# Minibinder design against an SCP domain-containing protein

The target is an SCP domain-containing protein from Petrosaviidae.

Target sequence: MAAFSPSSSSFPTTILCLLLFYPPRSLSNPSPGSGLVSFTGGKGNYPMMAREFLTAHNKVRSTVAERPFQWDRQLARVAKRWSEVRRADCALKHSRGPFGENMFWGSGWTWRAADAVTEWASEKDFYDAATNSCAVGRMCGHFTQIIWNSTVRIGCGRTECYGGGVIITCNYDPPGNYVGEFPLNATA

Starting minibinder: MREKVISENITAYYDDDTKILTIKAKNPDDIEVEFDDENGKIYVHLGKKKLEFPMKNVISISGQEEPGGRVALMVRLKPGTEFEIE

Here is the predicted structure of the unmutated complex.
């Protein structure tokens, strides 16, 4: 875990998590609200995180024969900055920028890039590609953005909220999910 | 699947098998998620109404803005979580 080993301590609003006689804190699963130490050492990102985002997306795209996405550092910076703006209130509010955008919040600090992508991709079970429709009462738009044929670049960020939880944002360019357009085409 | 029309612009759907609450709204400002870490609560504001969850009972939340300004929110809850829309 982090070299700092800032043993379980507190956020400004969070009392000490009671982590007790295992190694000087921080070291396995942080409790929600435990605060200053997560497996990222409080940084939110971790080694090879960009590759994990990209690989997870491209695994989904390969199941529908779409070309792999390319990572874009500018899209990632935008996603990271937006996630950081949300860190204090942790709100899942879309940036309304010029890119496609998927957002995720998960409880605790153990959520990884691939976990968010898996959650978004699970919508495939409700999506009918022949009619480009989503089962009533379901969402499919995260999945359709991931498989969107004309989208070529992605960039994502991960941020840990002060009060607990992880925000993950991915930007997609060109954006997908235009009304009346199918995510897949015959040449994919 | 249980459906509840909250207002002209907002409908909620709950799938008891997956424990996923889906909320769809016609306008982006009709749904707002608020985290209250002092009290360990998450509020989902639905215009004038709201849902309240203990934060520990919420596994994850995903948000989507659809073309045309429609928005949707998915909330995955721990089994056994009960809630009412006020």
């Amino acid at each position: 875990m982090a070299a700092f080993s800032p043993s379980s301590s507190s956020f400004p609003t969070t009392i000490l998590c009671l982590l007790l006689f295992y190694p000087p804190r921080s070291l396995s699963n942080p409790s929600p609200g435990s605060g200053l130490v997560s497996f990222t050492g409080g940084k939110g990102n971790y080694p090879m995180m960009a590759r994990e985002f990209l690989t997870a997306h491209n695994k989904v795209r390969s199941t529908v024969a779409e070309r792999p996405f390319q990572w874009d550092r500018q899209l990632a910076r935008v996603a990271k900055r937006w996630s950081e703006v949300r860190r204090a209130d942790c709100a899942l509010k879309h940036s309304r920028g010029p890119f496609g955008e998927n957002m995720f919040w998960g409880s605790g600090w153990t959520w990884r890039a691939a976990d968010a992508v898996t959650e978004w991709a699970s919508e495939k079970d409700f999506y009918d590609a022949a009619t480009n429709s989503c089962a009533v009462g379901r969402m499919c738009g995260h999945f359709t953005q991931i498989i969107w044929n004309s989208t070529v670049r992605i960039g994502c960020g991960r941020t840990e909220c002060y009060g607990g939880g992880v925000i993950i944002t991915c930007n997609y360019d060109p954006p997908g999910n235009y009304v009346g357009e199918f995510p897949l085409n015959a040449t994919a | 699947m249980r459906e509840k029309v909250i207002s002209e612009n907002i409908t909620a759907y709950y799938d008891d098998d997956t424990k996923i609450l889906t909320i769809k709204a016609k306008n982006p400002d009709d749904i707002e998620v608020e985290f209250d870490d002092e009290n360990g609560k998450i509020y989902v504001h639905l215009g004038k109404k709201k849902l309240e969850f203990p934060m520990k009972n919420v596994i994850s939340i995903s948000g989507q803005e659809e073309p045309g300004g429609r928005v949707a929110l998915m909330v995955r809850l721990k089994p056994g979580t009960e809630f009412e829309i006020e």

All structures and outcomes described here are predicted by computer, and none is measured in an experiment.

## Around target E119, H94 and H142

The first mutant carries the binder edits E38→D and R76→K, and performs about the same as the starting design in silico. Both edits preserve charge. Loop position 38 has no lasting contact with the target in either form, and K76, on strand 8, makes the same salt bridge to target E119 that arginine does. Either positive side chain seems to serve. The starting design remains the current lead.

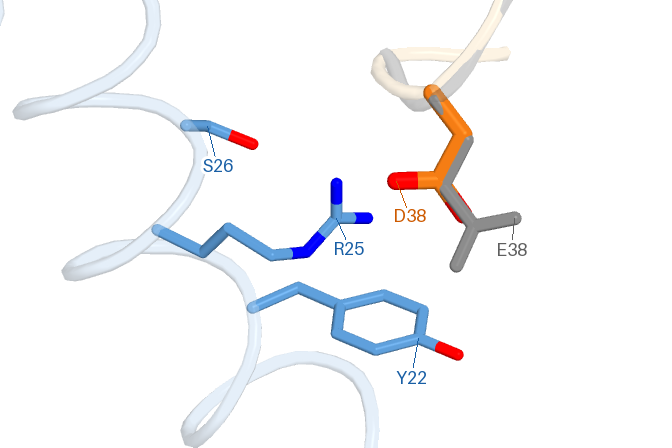
E38→D near target Y22, R25 and S26, with the old binder overlaid on the new pose, the old side chain in gray, the new one in orange and target residues in blue. Here and below, any dashes link polar atoms that lie close in one sampled model; the text counts only contacts that most of the models share.

Combining Y13→A, S62→F and E65→N gives a mutant that badly underperforms the current lead in silico. On binder strand 2, alanine gives up most of the tyrosine's contact with target G137. On strand 7, the small S62 becomes an aromatic ring pressed against the charged target E119, while N65 keeps its backbone hydrogen bond to target H94 but loses the salt bridge to target R96. The binder also shifts. Any of these changes could contribute.

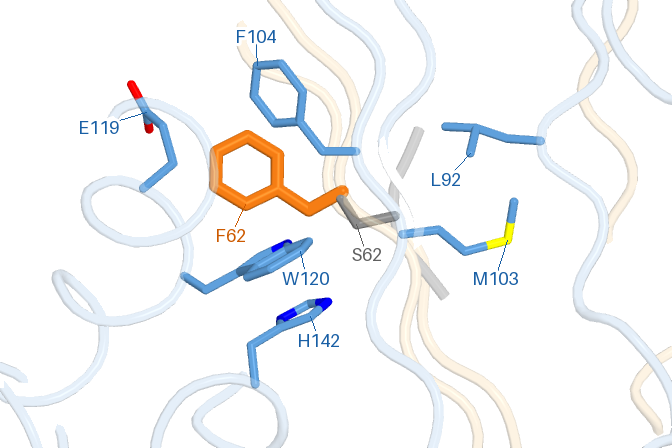
S62→F among target L92, M103, F104, E119, W120 and H142.

With V33→S and Q64→T, the design roughly matches the current lead in silico. S33, on strand 4, turns a glancing contact into a hydrogen bond to the backbone of target L92. T64 stays against target G141 and H142, as glutamine does, and adds hydrogen bonds to target N102 and the E101 backbone. Extra hydrogen bonds need not help, perhaps because polar groups must give up water to form them. Neither edit is kept.

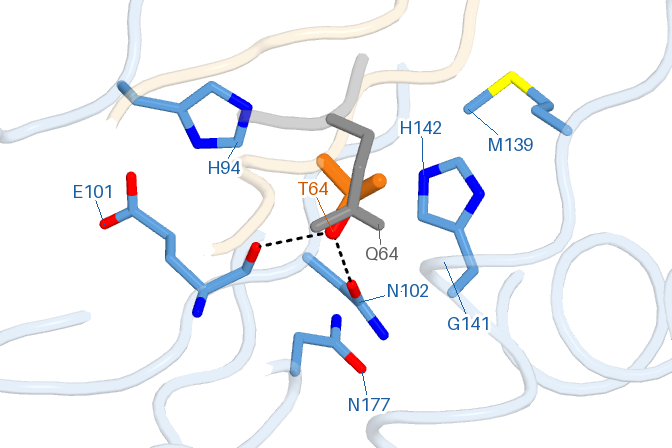
Q64→T with target H94, E101, N102, M139, G141, H142 and N177.

The pair G63→L and P67→R outperforms the current lead in silico. Glycine on strand 7 offers only backbone hydrogen bonds. L63 keeps those to target M103 and H142, drops the one to H94, and lays its side chain across target L92, K93 and H94. In the following binder loop, P67 rests against target N177, Y178 and V179, whereas R67 lies along P175, N177 and Y178 and bonds backbone to backbone with N177.

Leucine plausibly fills unused space, and arginine has the backbone NH that proline lacks, but the pose shifts and neither edit is tested alone. Both are carried forward in the new lead.

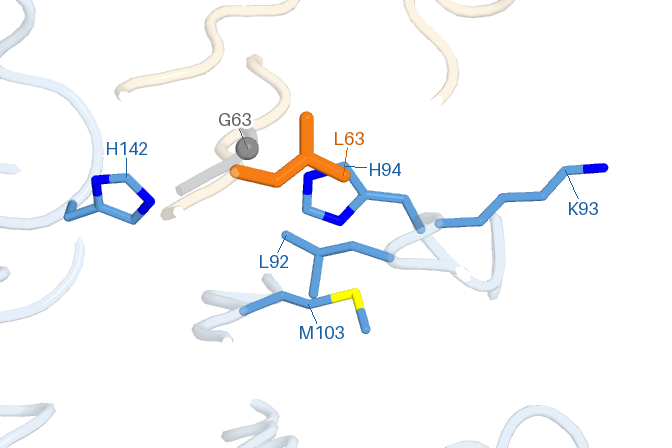
G63→L beside target L92, K93, H94, M103 and H142.

## The target's N-terminus and the loop around R96

A mutant with A12→K, K56→R and E86→L underperforms in silico. Binder A12, on strand 2, touches target F4, and lysine loses that contact. In the binder's loops, position 56 has no steady partner before or after, and L86 loses a faint contact with target A3. The pose shifts, and binder M1 leaves target G137 and R138. These peripheral changes point to no clear cause.

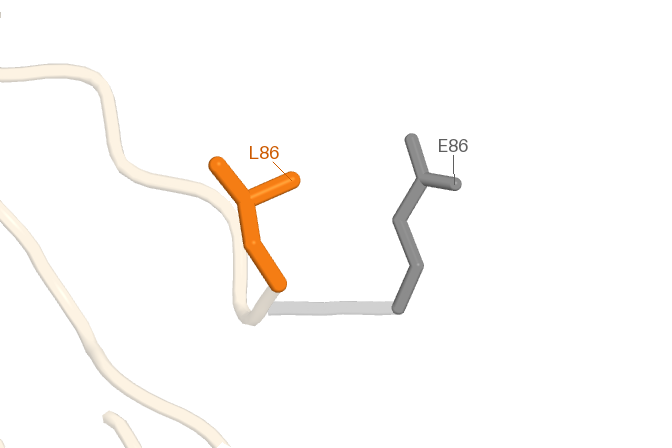
E86→L, with the old binder overlaid on the new pose and no target residue near enough to draw.

L21→V, P28→E and M74→A together leave performance essentially unchanged in silico. Loop residue E28 keeps proline's contact with target R96 and adds a salt bridge. Meanwhile, A74 on strand 8 hardly reaches target M139, which methionine lies against, and V21 on strand 3 loses a marginal contact with target F4. Gains and losses may cancel, or each may matter little. The current lead stays.

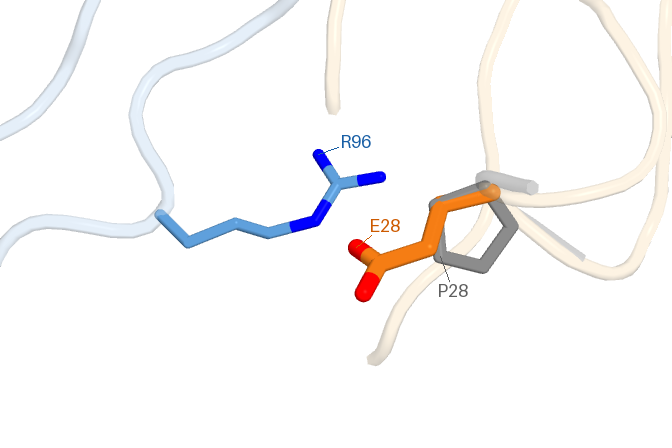
P28→E next to target R96.

The mutant bearing E65→R, E66→K and M74→L underperforms by a wide margin in silico. R65 still touches target H94 and gains a hydrogen bond to the backbone of target S95, but the salt bridge to R96 is gone. Binder position 66 only grazes the target in either form, and L74 preserves the contact with target M139. Reversing two negative charges near a target arginine is a likely cause, consistent with the earlier mutant containing E65→N.

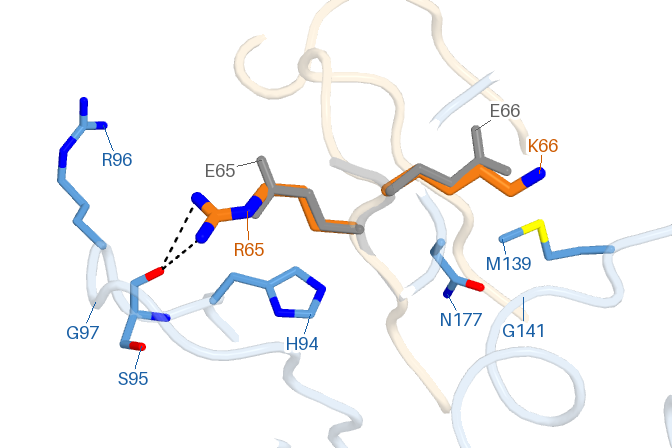
E65→R and E66→K with target H94, S95, R96, G97, M139, G141 and N177.

## Along target strand M103–W105 and its neighbours

Next come I6→K, K24→E and L63→V, which together underperform the current lead in silico. K6, on strand 1, loses isoleucine's contact with target F4. E24, on strand 3, loses lysine's hydrogen bond to the backbone of target R138. V63 retains the backbone pairing with target M103 and still touches target L92 and H94, but no longer K93. The shorter side chain may cover this surface less well, though the other edits could share the blame.

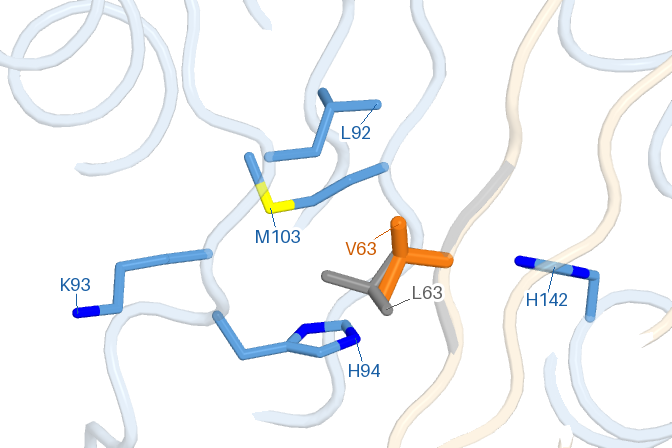
L63→V beside target L92, K93, H94, M103 and H142.

Making V33→K, S62→D and E65→F yields a design that underperforms in silico. K33 keeps valine's contact with target L92 and also reaches target W105 and the C90 backbone. D62 engages more closely than serine and hydrogen-bonds to target W120, but puts a negative charge beside target E119. F65 stays against target H94 and cannot form the R96 salt bridge. Repulsion and a lost charge pair plausibly outweigh the new contacts.

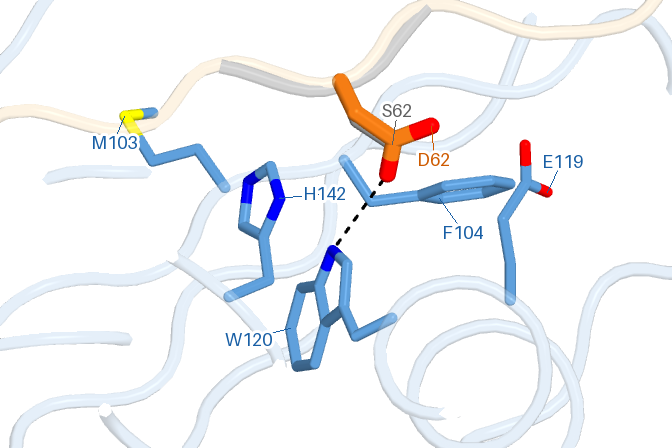
S62→D among target M103, F104, E119, W120 and H142.

The F35→I and S60→W mutant also underperforms in silico. On strand 4, F35 spans target C90, A91 and W105, and the smaller isoleucine lets go of A91. On strand 7, W60 keeps serine's contacts with target F104 and W111 and extends to target E119, which loses its salt bridge to binder R76 as the pose shifts. The large ring may crowd that charge pair, and the reduced coverage at 35 may matter too.

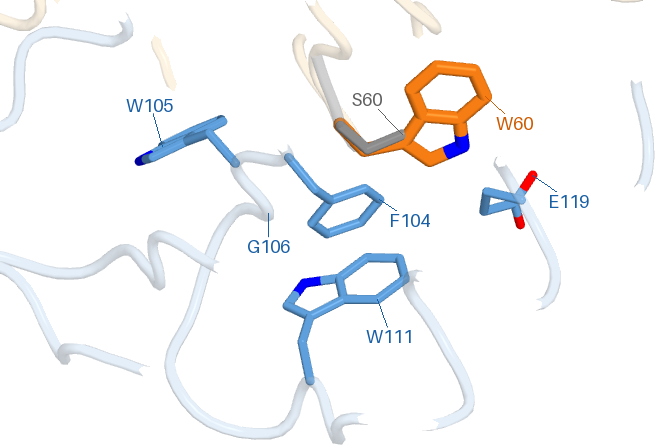
S60→W with target F104, W105, G106, W111 and E119, the old binder overlaid on the new pose.

With P28→Q and V33→F, the design severely underperforms in silico. In the current lead, binder P28 touches target R96 and binder V33 touches target L92. The mutant cannot be placed reliably on the target, so there are no new contacts to interpret. Phenylalanine may be too bulky at a position that tolerates serine, but that is only a guess.

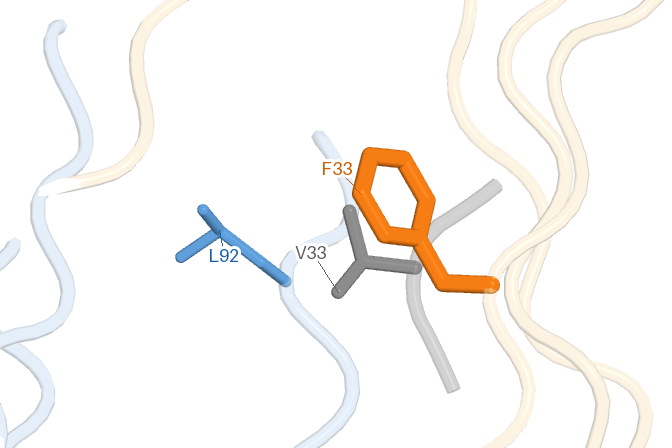
V33→F near target L92, with the mutant overlaid on the earlier design's pose.

## The target loops at N177, G163 and M139, and the W105 patch

I6→V, R67→L and E86→Y produce a mutant that underperforms in silico. V6 and Y86 lose their predecessors' contacts with the target's N-terminus. L67 only brushes target N177, giving up arginine's backbone bond there and its contacts with target P175 and Y178. In the shifted pose, the bridge from binder E65 to target R96 also breaks. Leucine has a backbone NH too, so the result hints that arginine's side chain matters at 67.

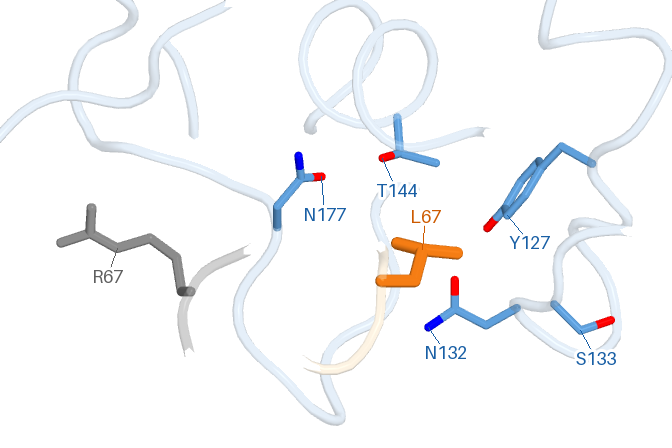
R67→L with target Y127, N132, S133, T144 and N177, the old binder overlaid on the new pose.

A mutant combining T22→V, D37→N and M55→K outperforms the current lead in silico. On strand 3, T22 hydrogen-bonds to the backbone of target G137 and touches M139, while V22 rests against target R138 instead. N37 keeps its loop's contact with target G163 and sheds a negative charge. Where M55 has no steady contact, K55 lies against target W105 and hydrogen-bonds to the G163 backbone.

Lysine suits such a site, since its carbon chain can cover a ring while its amine reaches a carbonyl, although its share of the gain is unknown. The contact between binder K4 and target F4 disappears, suggesting that it is dispensable. All three edits pass into the new lead.

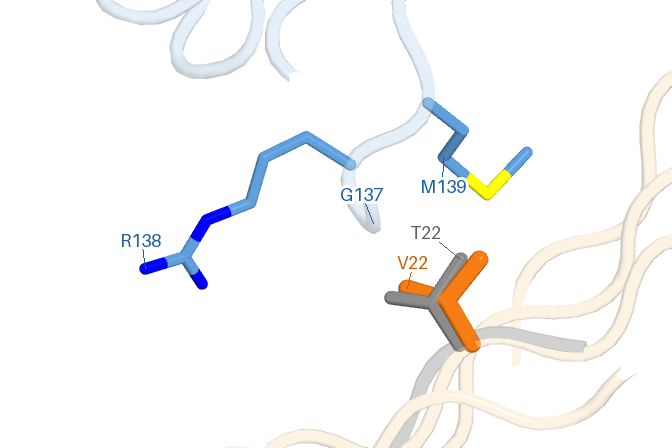
T22→V beside target G137, R138 and M139.

Introducing R67→D, A72→Y and L73→K makes the design underperform heavily in silico. D67 barely reaches target N177, Y178 and V179, and the backbone bond to N177 is lost. On strand 8, Y72 touches target M139 as alanine does, and K73 trades leucine's slight contact with M139 for a hydrogen bond to the backbone of target L92. The loss at 67 echoes R67→L and is a plausible cause, though the new charge at 73 may also cost something.

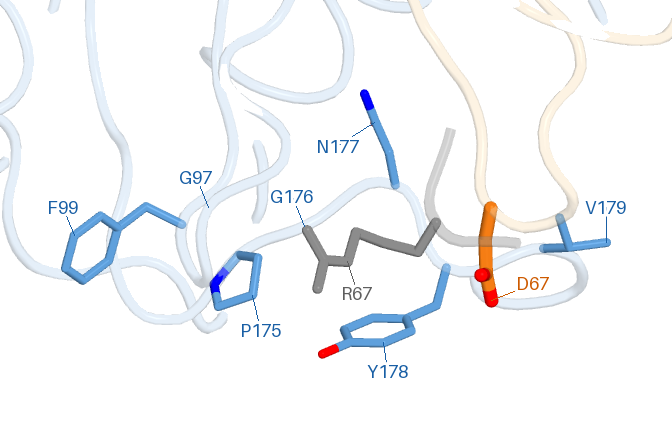
R67→D with target G97, F99, P175, G176, N177, Y178 and V179.

The combination of F35→M, I42→F and I61→R greatly underperforms the current lead in silico. All three original side chains touch target W105. M35 keeps that contact but loses target C90 and A91, and F42, on strand 5, has no steady target contact. R61 preserves isoleucine's contacts and backbone pairing and adds a hydrogen bond to the backbone of target C90, yet it brings a charge against the nonpolar L92 and W105. Binder K55 also leaves the tryptophan. Together, the edits probably disrupt a hydrophobic cluster.

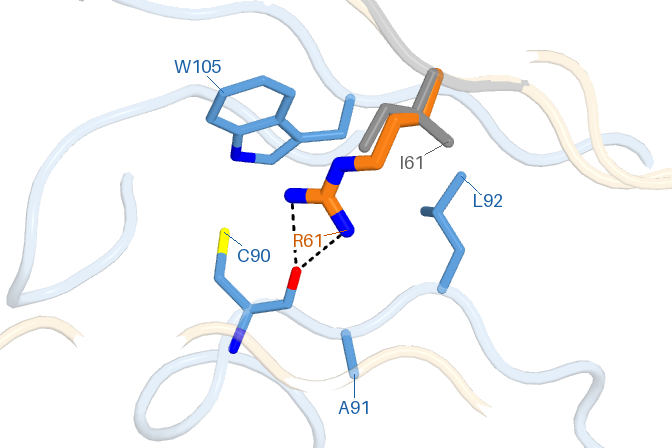
I61→R among target C90, A91, L92 and W105.

With A72→Y, M74→Q and T81→Y, the mutant outperforms the current lead in silico. Y72 offers target M139 a ring in place of a methyl group, and Q74 settles against that same residue, which M74 only skims in the current lead. Loop position 81 has no steady target contact either way. Elsewhere, binder R67 gains a backbone bond to target V179, while binder K24 loses its bond to target R138.

A closer fit around M139 may explain the gain, though no edit is isolated. Because A72→Y also appears in a heavily underperforming mutant, that earlier loss more likely comes from its companions. All three edits are kept.

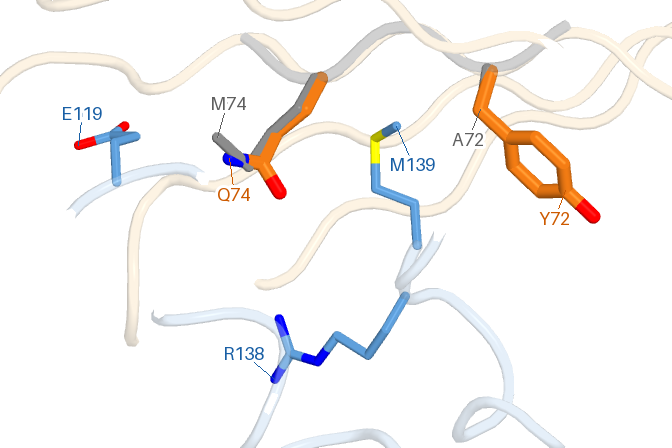
M74→Q and A72→Y with target E119, R138 and M139.

## The whole interface

This mutant is the best design overall, and it far outperforms the starting design in silico, with a confidently predicted interface. It carries T22→V, D37→N, M55→K, G63→L, P67→R, A72→Y, M74→Q and T81→Y.

Final minibinder: MREKVISENITAYYDDDTKILVIKAKNPDDIEVEFDNENGKIYVHLGKKKLEFPKKNVISISLQEERGGRVYLQVRLKPGYEFEIE

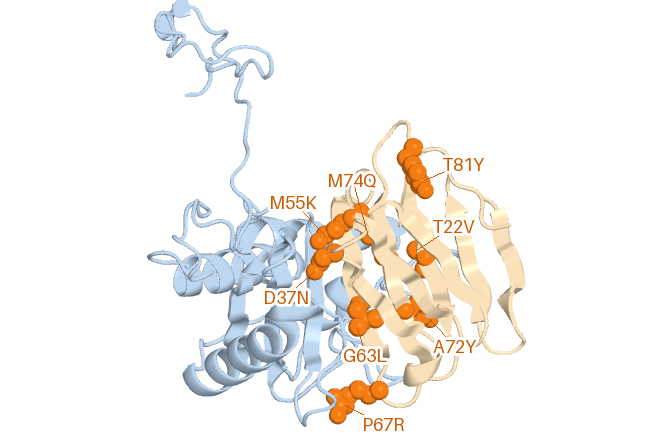
The final complex, with the target in pale blue, the binder in pale orange and the side chains that differ from the start as orange spheres.

The predictions favor a binder whose strand 7 pairs with the target's backbone, joining binder I59, L63 and I61 to target S107, M103 and W105, respectively. Around that pairing they favor well-fitted nonpolar side chains: binder F35, I42 and I61 against target W105, and leucine at 63 over target L92 to H94. At the edges, the favored design has lysine at 55 reaching target G163, valine at 22 beside target R138, and tyrosine and glutamine at 72 and 74 against target M139.

Among the binder's charged residues, the predictions favor glutamate at 65 for target R96, arginine at 67 along the target's N177 loop, and either arginine or lysine at 76 for target E119. They disfavor mutants that replace E65, shorten R67, put a charge at 61, place an acid at 62, or add large rings at 33, 60 or 62. Since every mutant combines edits, these preferences at single positions remain inferences.